# Exploring substitutions in a minibinder against bis(5'-nucleosyl)-tetraphosphatase

The target is bis(5'-nucleosyl)-tetraphosphatase [asymmetrical] from Pancrustacea.

Target sequence: MNNVPLRAAGTLLFRVISNEIQYLLMQASDGEHHWSPPKGHLEEGENEREAAVRETVEEAGIGLQDYDILNFKESLSYEVKGRPKVSVYFLARLKDPNKKITMSEEHQDYKWLNLKMAKDIAQFQDLCSLLDRCEEFIRTNCDM

Starting binder sequence: QRRRLRRNFPDERAYLAAFLALYRAMRERLPGLPEEIQRARRAAYYRLFRENGSPEEALRLLQ

Folding the sequences together gives this model.
């Protein structure tokens, strides 16, 4: 019995401020109010990259001109209410670290968090492991 | 030069910018329709955009 997974995509957006890497995590307004990067379900007809950039505008008010997408993406596979789900994240660097975040009603809070604090709030081990890999990629491939 | 997609884009960033312009236009034109219809229209627009490389042509073809 093959269940087609729900597909979501988003950006794992980070900024560098005073030599500190900080990740954008947003708190969902519903459910258990989990913290995750801005993401949402693919619409029919979209690819993952299209959905990621659209959801970043919708959920964080961050337009394509505000960041650079880096050559790093990863998928997390898990279940939501018994249904499989795959979330794809594209690592992206905010150009102006002071750019304002404008939340949609889908979120009730957001934070810019360093690796340690992001892992403390993220709750899920797969997302925490992804943040570790993002940190290593950034420190290896980006000027601070 | 070999054949390229209609409305050629110099790079992926230009493609995504045009995609977001289509998305914004749809948000302006579709409200007031039942959600199921809006969803079907968006899917058709995305497919036509990919085929034609132009948000304006995608919107026109679905008129």
């Amino acid at each position: 019995m093959n269940n087609v997974p729900l597909r979501a995509a988003g950006t794992l957006l980070f900024r560098v401020i005073s030599n500190e890497i900080q990740y954008l995590l947003m708190q969902a307004s519903d459910g258990e109010h989990h913290w995750s990067p801005p993401k949402g379900h693919l619409e029919e007809g979209e690819n993952e990259r299209e959905a990621a950039v659209r959801e970043t505008v919708e959920e964080a008010g961050i337009g394509l001109q505000d960041y650079d997408i880096l050559n790093f993406k990863e998928s997390l596979s898990y279940e939501v209410k018994g249904r499989p789900k795959v979330s794809v994240y594209f690592l992206a660097r905010l150009k102006d670290p002071n750019k304002k975040i404008t939340m949609s009603e889908e979120h009730q809070d957001y934070k810019w968090l360093n690796l340690k604090m992001a892992k403390d709030i993220a709750q899920f081990q797969d997302l925490c492991s992804l943040l570790d890999r993002c940190e290593e990629f950034i420190r290896t491939n980006c000027d601070m | 030069q070999r054949r390229r997609l209609r409305r050629n884009f110099p790079d992926e960033r230009a493609y995504l910018a045009a995609f977001l312009a289509l998305y914004r236009a749809m948000r302006e034109r579709l409200p007031g329709l039942p959600e199921e219809i809006q969803r079907a229209r968006r899917a058709a627009y995305y497919r036509l955009f990919r085929e034609n490389g132009s948000p304006e042509e995608a919107l026109r073809l679905l008129q």

Every structure and every effect on binding described here comes from computation, not experiment.

## Phe19→Lys

One would expect the Phe19→Lys variant to bind far more weakly than the starting design. Phe19, on the binder's second helix, rests against target Glu46, Glu50 and Val53, and with lysine the binder cannot be placed reliably. Despite the acidic neighbors, a positive charge seems a poor trade for a broad nonpolar ring.

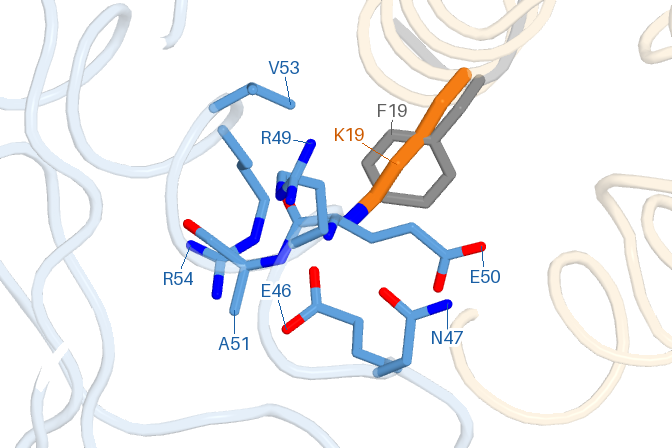
Phe19→Lys is overlaid on the starting pose, with the old side chain gray, the new one orange and target residues, including Glu46, Glu50 and Val53, blue. Throughout, dashed lines are the polar contacts of just the one model drawn; the discussion ignores those that don't recur across predictions.

## Phe9→Ala + Tyr46→Leu

The binder carrying Phe9→Ala + Tyr46→Leu is predicted to underperform the running best, still the starting design. Binder loop position 9 has no lasting target contact in either form. On the third helix, leucine stays against target Gly45 and Glu46 but loses tyrosine's hydrogen bond and packing with Glu43. That loss is a plausible cause, although the two substitutions cannot be separated.

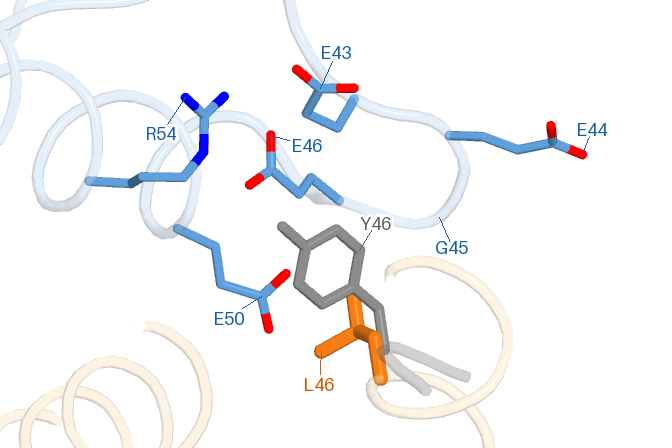
Tyr46→Leu is shown with target Glu43, Gly45 and Glu46.

## Asn8→Ala + Arg39→Lys

In the modelled complex, Asn8→Ala + Arg39→Lys is an affinity-enhancing change. Neither position, on the binder's first and third helices respectively, steadily engages the target before or after, so contacts do not explain the gain. Alanine generally favors a helix more than asparagine does, but neither substitution can be credited alone. Both are carried forward in the new running best.

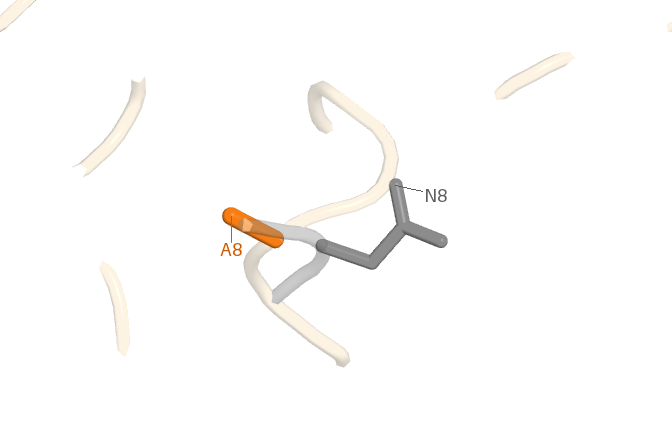
Asn8→Ala is shown with no target residue near enough to draw.

## Arg42→Trp

One would expect the Arg42→Trp variant to bind more weakly than the running best. Arg42, on the binder's third helix, forms a salt bridge with target Glu43, whereas tryptophan only grazes that acidic loop. Nearby contacts rearrange too, with binder Tyr46 trading its hydrogen bond to target Glu43 for bonds to Glu50 and the Gly45 backbone. These apparently do not repay the lost charge pairing.

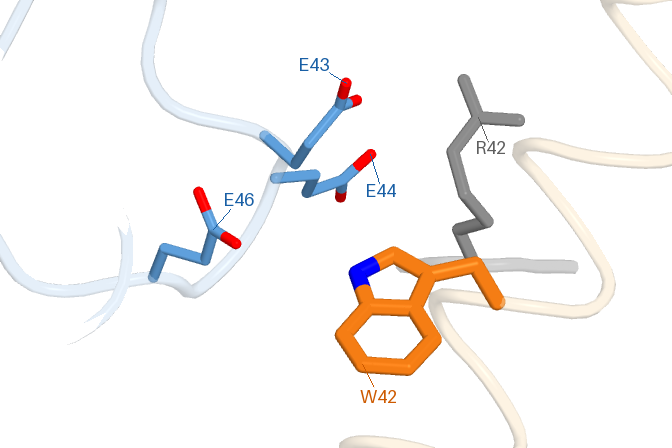
Arg42→Trp is shown with target Glu43, Glu44 and Glu46.

## Ala17→Gly

With Ala17→Gly, the binder roughly matches the running best in predicted binding. This second-helix position merely brushes target Leu64 with or without its methyl group, which suggests that it contributes little to the interface. Alanine stays.

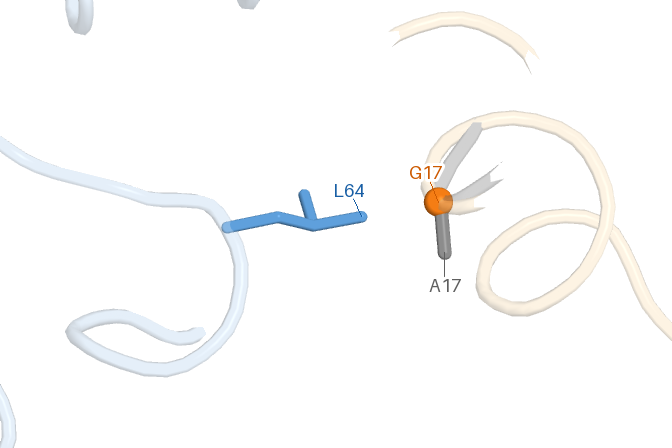
Ala17→Gly is shown beside target Leu64.

## Arg50→Tyr

Arg50→Tyr is computed to be a strongly affinity-reducing change. Arg50, on the binder's third helix, hydrogen-bonds to the backbone of target Gly45 and forms a salt bridge with target Glu50. Tyrosine hydrogen-bonds to both but has no charge, and neighboring binder residues lose contacts with target Glu43 and Glu44. Hydrogen bonding alone seems insufficient here.

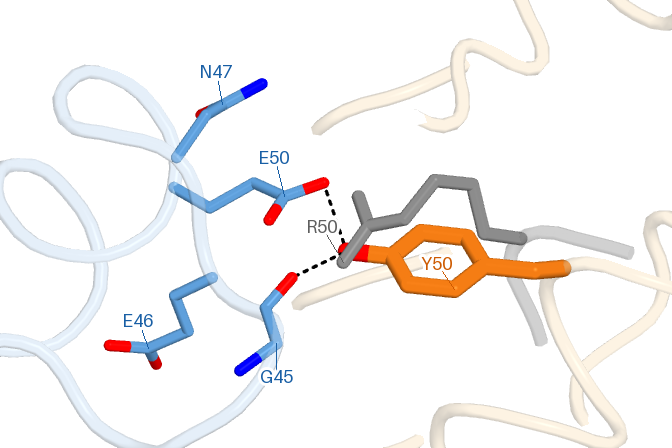
Arg50→Tyr is shown with target Gly45 and Glu50.

## Tyr15→Leu + Leu20→Gln

One would expect Tyr15→Leu + Leu20→Gln, both on the second helix, to weaken binding greatly. Binder Tyr15 lies against target Glu50 and hydrogen-bonds to it, while leucine does neither. Binder Leu20 covers target Val53, Arg54 and Val57, whereas glutamine turns to hydrogen-bond with Gln65 and the Leu64 backbone. Either loss could matter, and the new polar contacts do not appear to compensate.

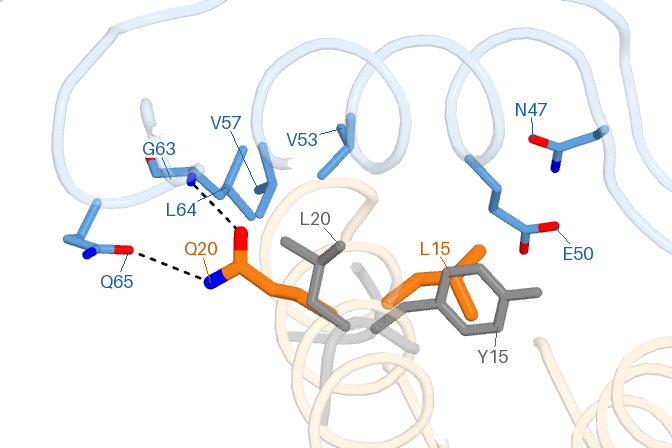
Tyr15→Leu + Leu20→Gln is shown with target Glu50, Val53, Val57, Leu64 and Gln65.

## Arg27→Tyr

The binder carrying Arg27→Tyr falls short of the running best in predicted binding. In the running best, binder Arg27 reaches from the second helix to form a salt bridge with target Glu58. Tyrosine finds no stable partner, so the missing charge is the likely cost.

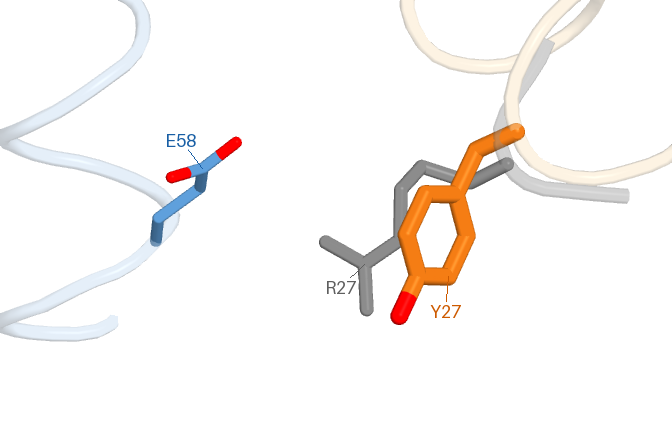
Arg27→Tyr is shown with target Glu58.

## Tyr23→Arg + Arg50→Glu

Tyr23→Arg + Arg50→Glu sharply reduces modelled affinity. Binder Tyr23, on the second helix, lies against target Arg54 and Glu58 and hydrogen-bonds to the latter, while binder Arg50 pairs with target Glu50. The variant yields no trustworthy bound structure. Each substitution could bring like charges together, though their shares of the damage are unknown.

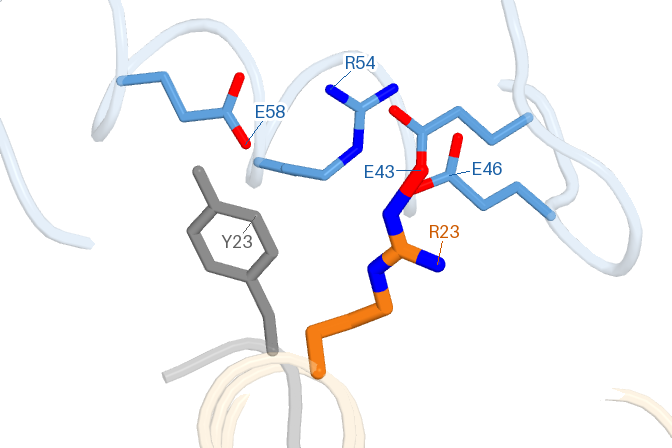
Tyr23→Arg is shown with target Arg54 and Glu58.

## Leu16→Met

One would expect the Leu16→Met variant to bind less tightly than the running best. Leu16, on the binder's second helix, nestles among target Arg49, Glu50 and Val53. Methionine keeps these and reaches target Leu64, but binder Arg13 loses its packing with Leu64, as does binder Leu20 with target Arg54. The longer side chain may gain its contact at its neighbors' expense.

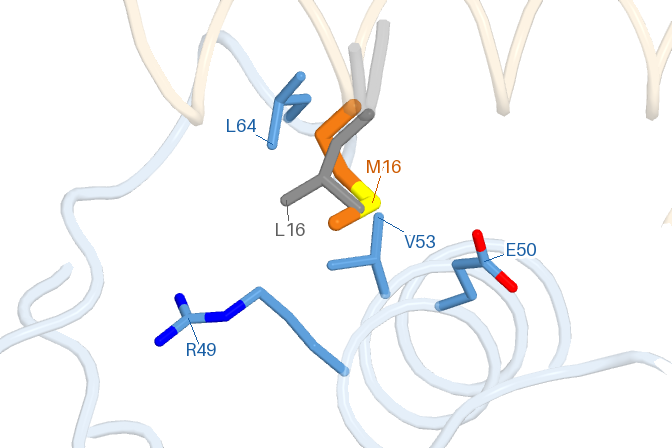
Leu16→Met is shown with target Arg49, Glu50, Val53 and Leu64.

## Tyr15→Asn

With Tyr15→Asn, the binder is predicted to underperform the running best. Asparagine can form hydrogen bonds, but it is probably too short to reach target Glu50, and both the bond and the packing there disappear. New contacts between binder Leu5 and target Phe137 and Asn141 do not make up the difference.

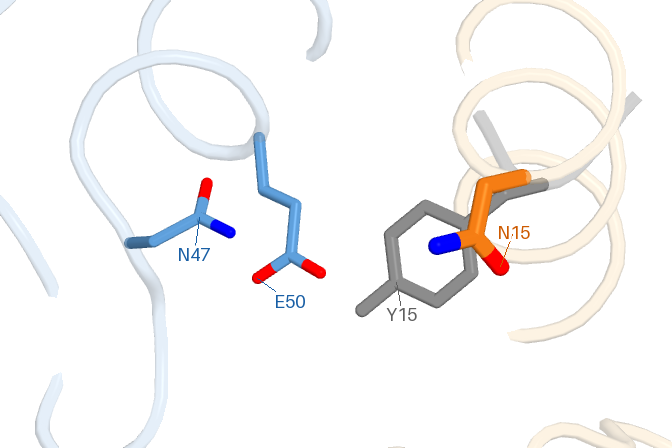
Tyr15→Asn is shown with target Asn47 and Glu50.

## Phe19→Tyr + Arg42→Asn

In the computed complex, Phe19→Tyr + Arg42→Asn is a strongly affinity-reducing change. Binder Tyr19 gains a hydrogen bond to target Glu46 but leaves Val53, and binder Leu20 loses target Val57. Asparagine, meanwhile, gives up the salt bridge with target Glu43. Poorer nonpolar packing and lost charge may both contribute.

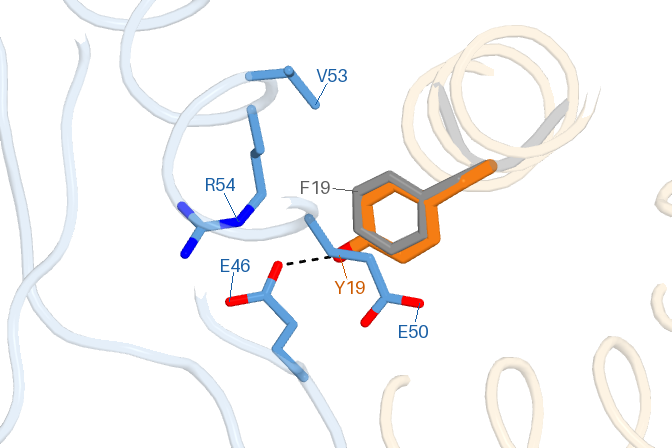
Phe19→Tyr is shown with target Glu46, Glu50 and Val53.

## Tyr46→Phe + Arg50→Lys

One would expect the Tyr46→Phe + Arg50→Lys variant to bind about as tightly as the running best. Phenylalanine stays against target Gly45 and Glu46 but, lacking the hydroxyl, loses Glu43. Lysine preserves arginine's bonds to the target's Gly45 backbone and Glu50. The substitutions could each be neutral or could offset one another, and the pair is not adopted.

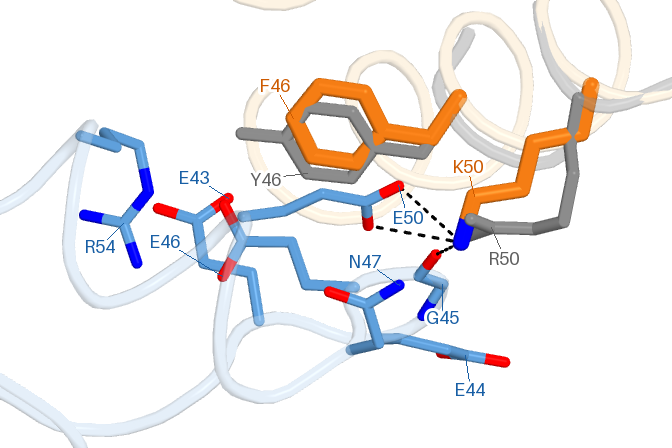
Tyr46→Phe + Arg50→Lys is shown with target Glu43, Gly45, Glu46 and Glu50.

## Tyr46→Gln

The binder carrying Tyr46→Gln trails the running best in predicted binding. Tyrosine lies along target Glu43, Gly45 and Glu46 and hydrogen-bonds to Glu43, whereas glutamine only skims this loop. A flexible polar side chain seems unable to replace the ring's flat surface.

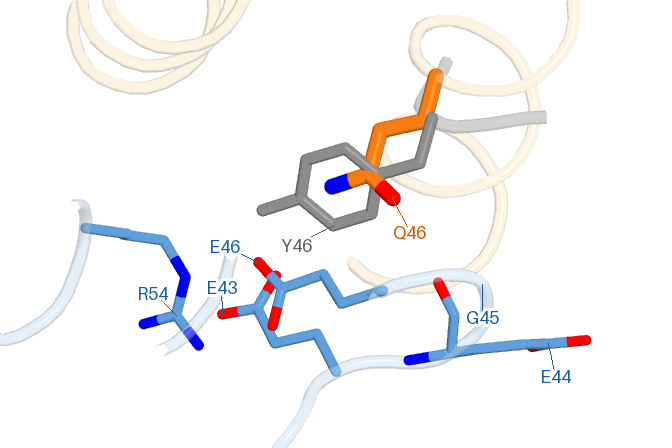
Tyr46→Gln is shown with target Glu43, Glu44, Gly45 and Glu46.

## Leu16→Ile

Leu16→Ile is modelled as a large loss of affinity. Leucine fits against target Arg49, Glu50 and Val53, but its isomer gives no dependable complex from which to read new contacts. Since methionine also falls short, the site probably selects for shape as well as hydrophobicity, and branching next to the backbone may fit poorly.

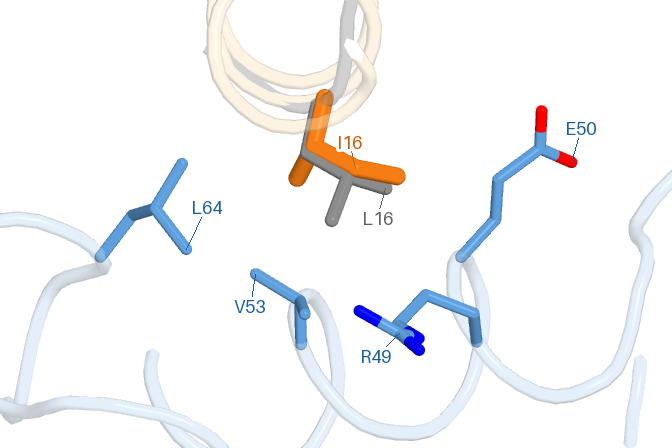
Leu16→Ile is shown with target Arg49, Glu50 and Val53.

## Tyr15→Phe + Phe19→Ile

One would expect the Tyr15→Phe + Phe19→Ile variant to bind far more weakly than the running best. It removes both the hydroxyl that bonds to target Glu50 and the ring that spans target Glu46, Glu50 and Val53. The binder's placement becomes uncertain, and neither substitution can be singled out as the cause.

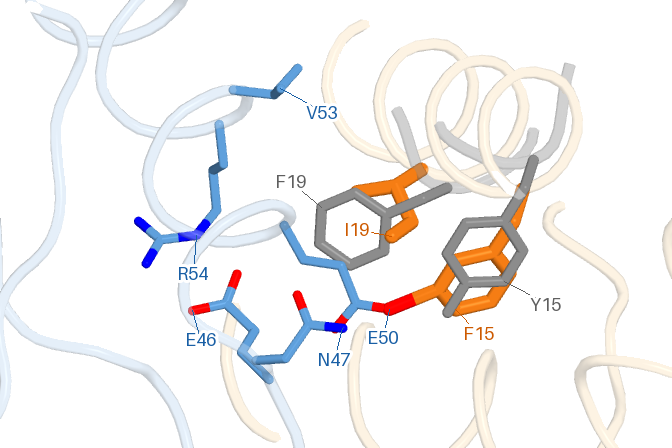
Tyr15→Phe + Phe19→Ile is shown with target Glu46, Glu50 and Val53.

## Tyr46→Trp

With Tyr46→Trp, the binder falls far behind the running best in computed binding. Tryptophan loses tyrosine's hold on target Glu43, Gly45 and Glu46 and makes only glancing contact with Glu44. Binder Arg42 and Ala43 also lose packing against this loop, suggesting that the double ring is too bulky.

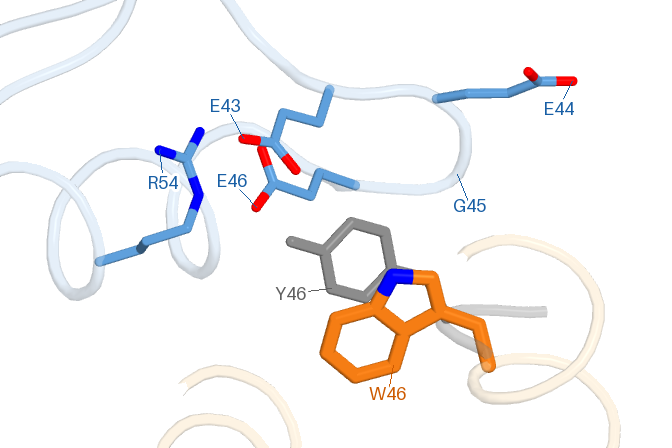
Tyr46→Trp is shown with target Glu43, Glu44, Gly45 and Glu46.

## Arg50→Lys

On its own, Arg50→Lys is predicted to enhance affinity. Lysine keeps the hydrogen bond to the target's Gly45 backbone and the salt bridge with its Glu50, so the contacts leave the gain unexplained. Because the same substitution is about neutral alongside Tyr46→Phe, the hydroxyl of binder Tyr46 probably helps. This variant becomes the running best.

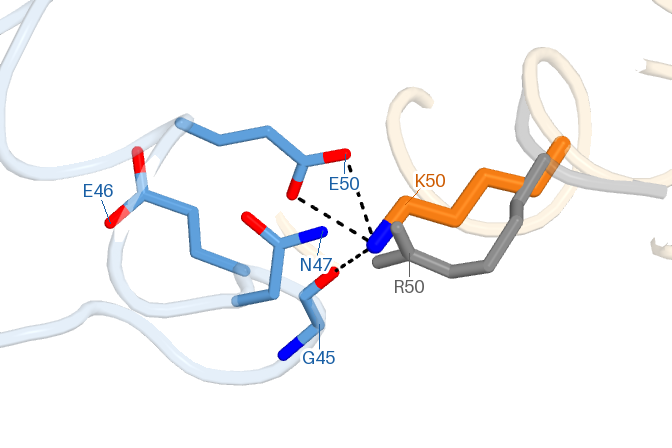
Arg50→Lys is shown with target Gly45 and Glu50.

## Tyr15→Gly + Lys50→Tyr

One would expect the Tyr15→Gly + Lys50→Tyr variant to bind much more weakly than the new running best. Glycine gives up the contact with target Glu50 and may loosen the helix, and binder Leu20 slips off target Val57. Binder Tyr50 hydrogen-bonds to target Glu50 but lacks the salt bridge and the bond to Gly45. Earlier single substitutions at these positions suggest that both contribute.

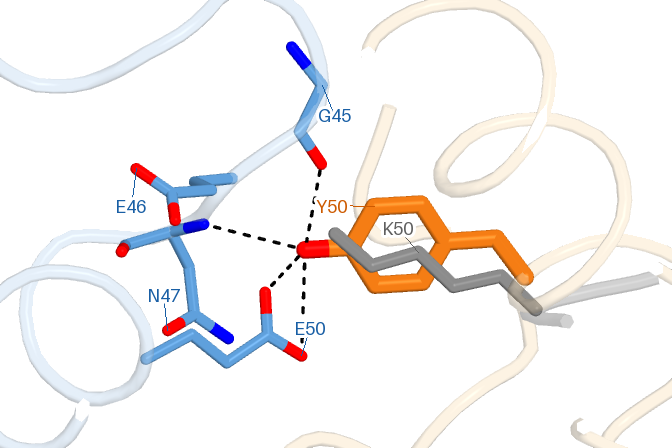
Lys50→Tyr is shown with target Gly45 and Glu50.

## Asn8→Ala + Arg39→Lys + Arg50→Lys

The best design overall carries these three substitutions. It is predicted to bind far better than the starting design, and its interface is modelled with confidence.

Final binder sequence: QRRRLRRAFPDERAYLAAFLALYRAMRERLPGLPEEIQKARRAAYYRLFKENGSPEEALRLLQ

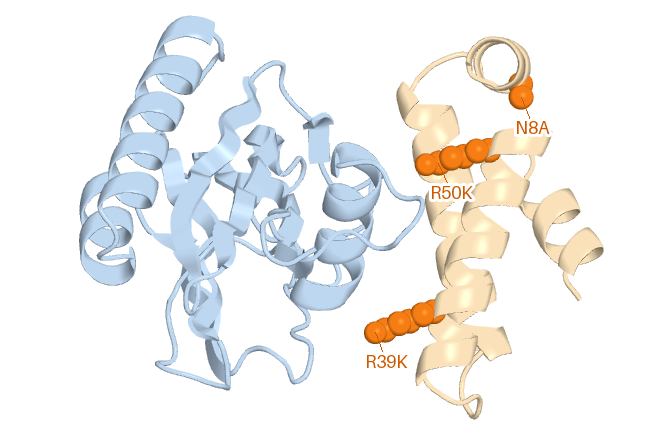
The final complex is shown with the target pale blue, the binder pale orange and the side chains from Asn8→Ala + Arg39→Lys + Arg50→Lys as orange spheres.

## What this target wants from a binder

The predictions favor closely fitted nonpolar side chains around target Val53, supplied by binder Leu16, Phe19 and Leu20. Around them, binder Tyr15 and Tyr23 offer both packing and hydrogen bonds to target Glu50 and Glu58, respectively. Binder positions 20 and 23 are changed only in pairs, so the evidence there is weaker. Binder Glu12 pairs with target Arg49, and binder Arg13 bonds to the target backbone at Leu64 and Tyr67, though neither is varied.

Along the target's acidic stretch from Glu43 to Glu50, the predictions favor a binder with arginine at 42, tyrosine at 46 and a positive charge at 50, preferably lysine. They also prefer arginine to tyrosine at binder position 27, and favor the Ala8 and Lys39 pair away from the interface.

The substitutions to avoid are those that remove these positive charges, shorten binder Tyr15, reshape Leu16, put a charge in place of Phe19, or exchange Tyr46 for a bulkier or nonaromatic side chain. In these models, a new contact does not make up for disturbing a well-fitted one.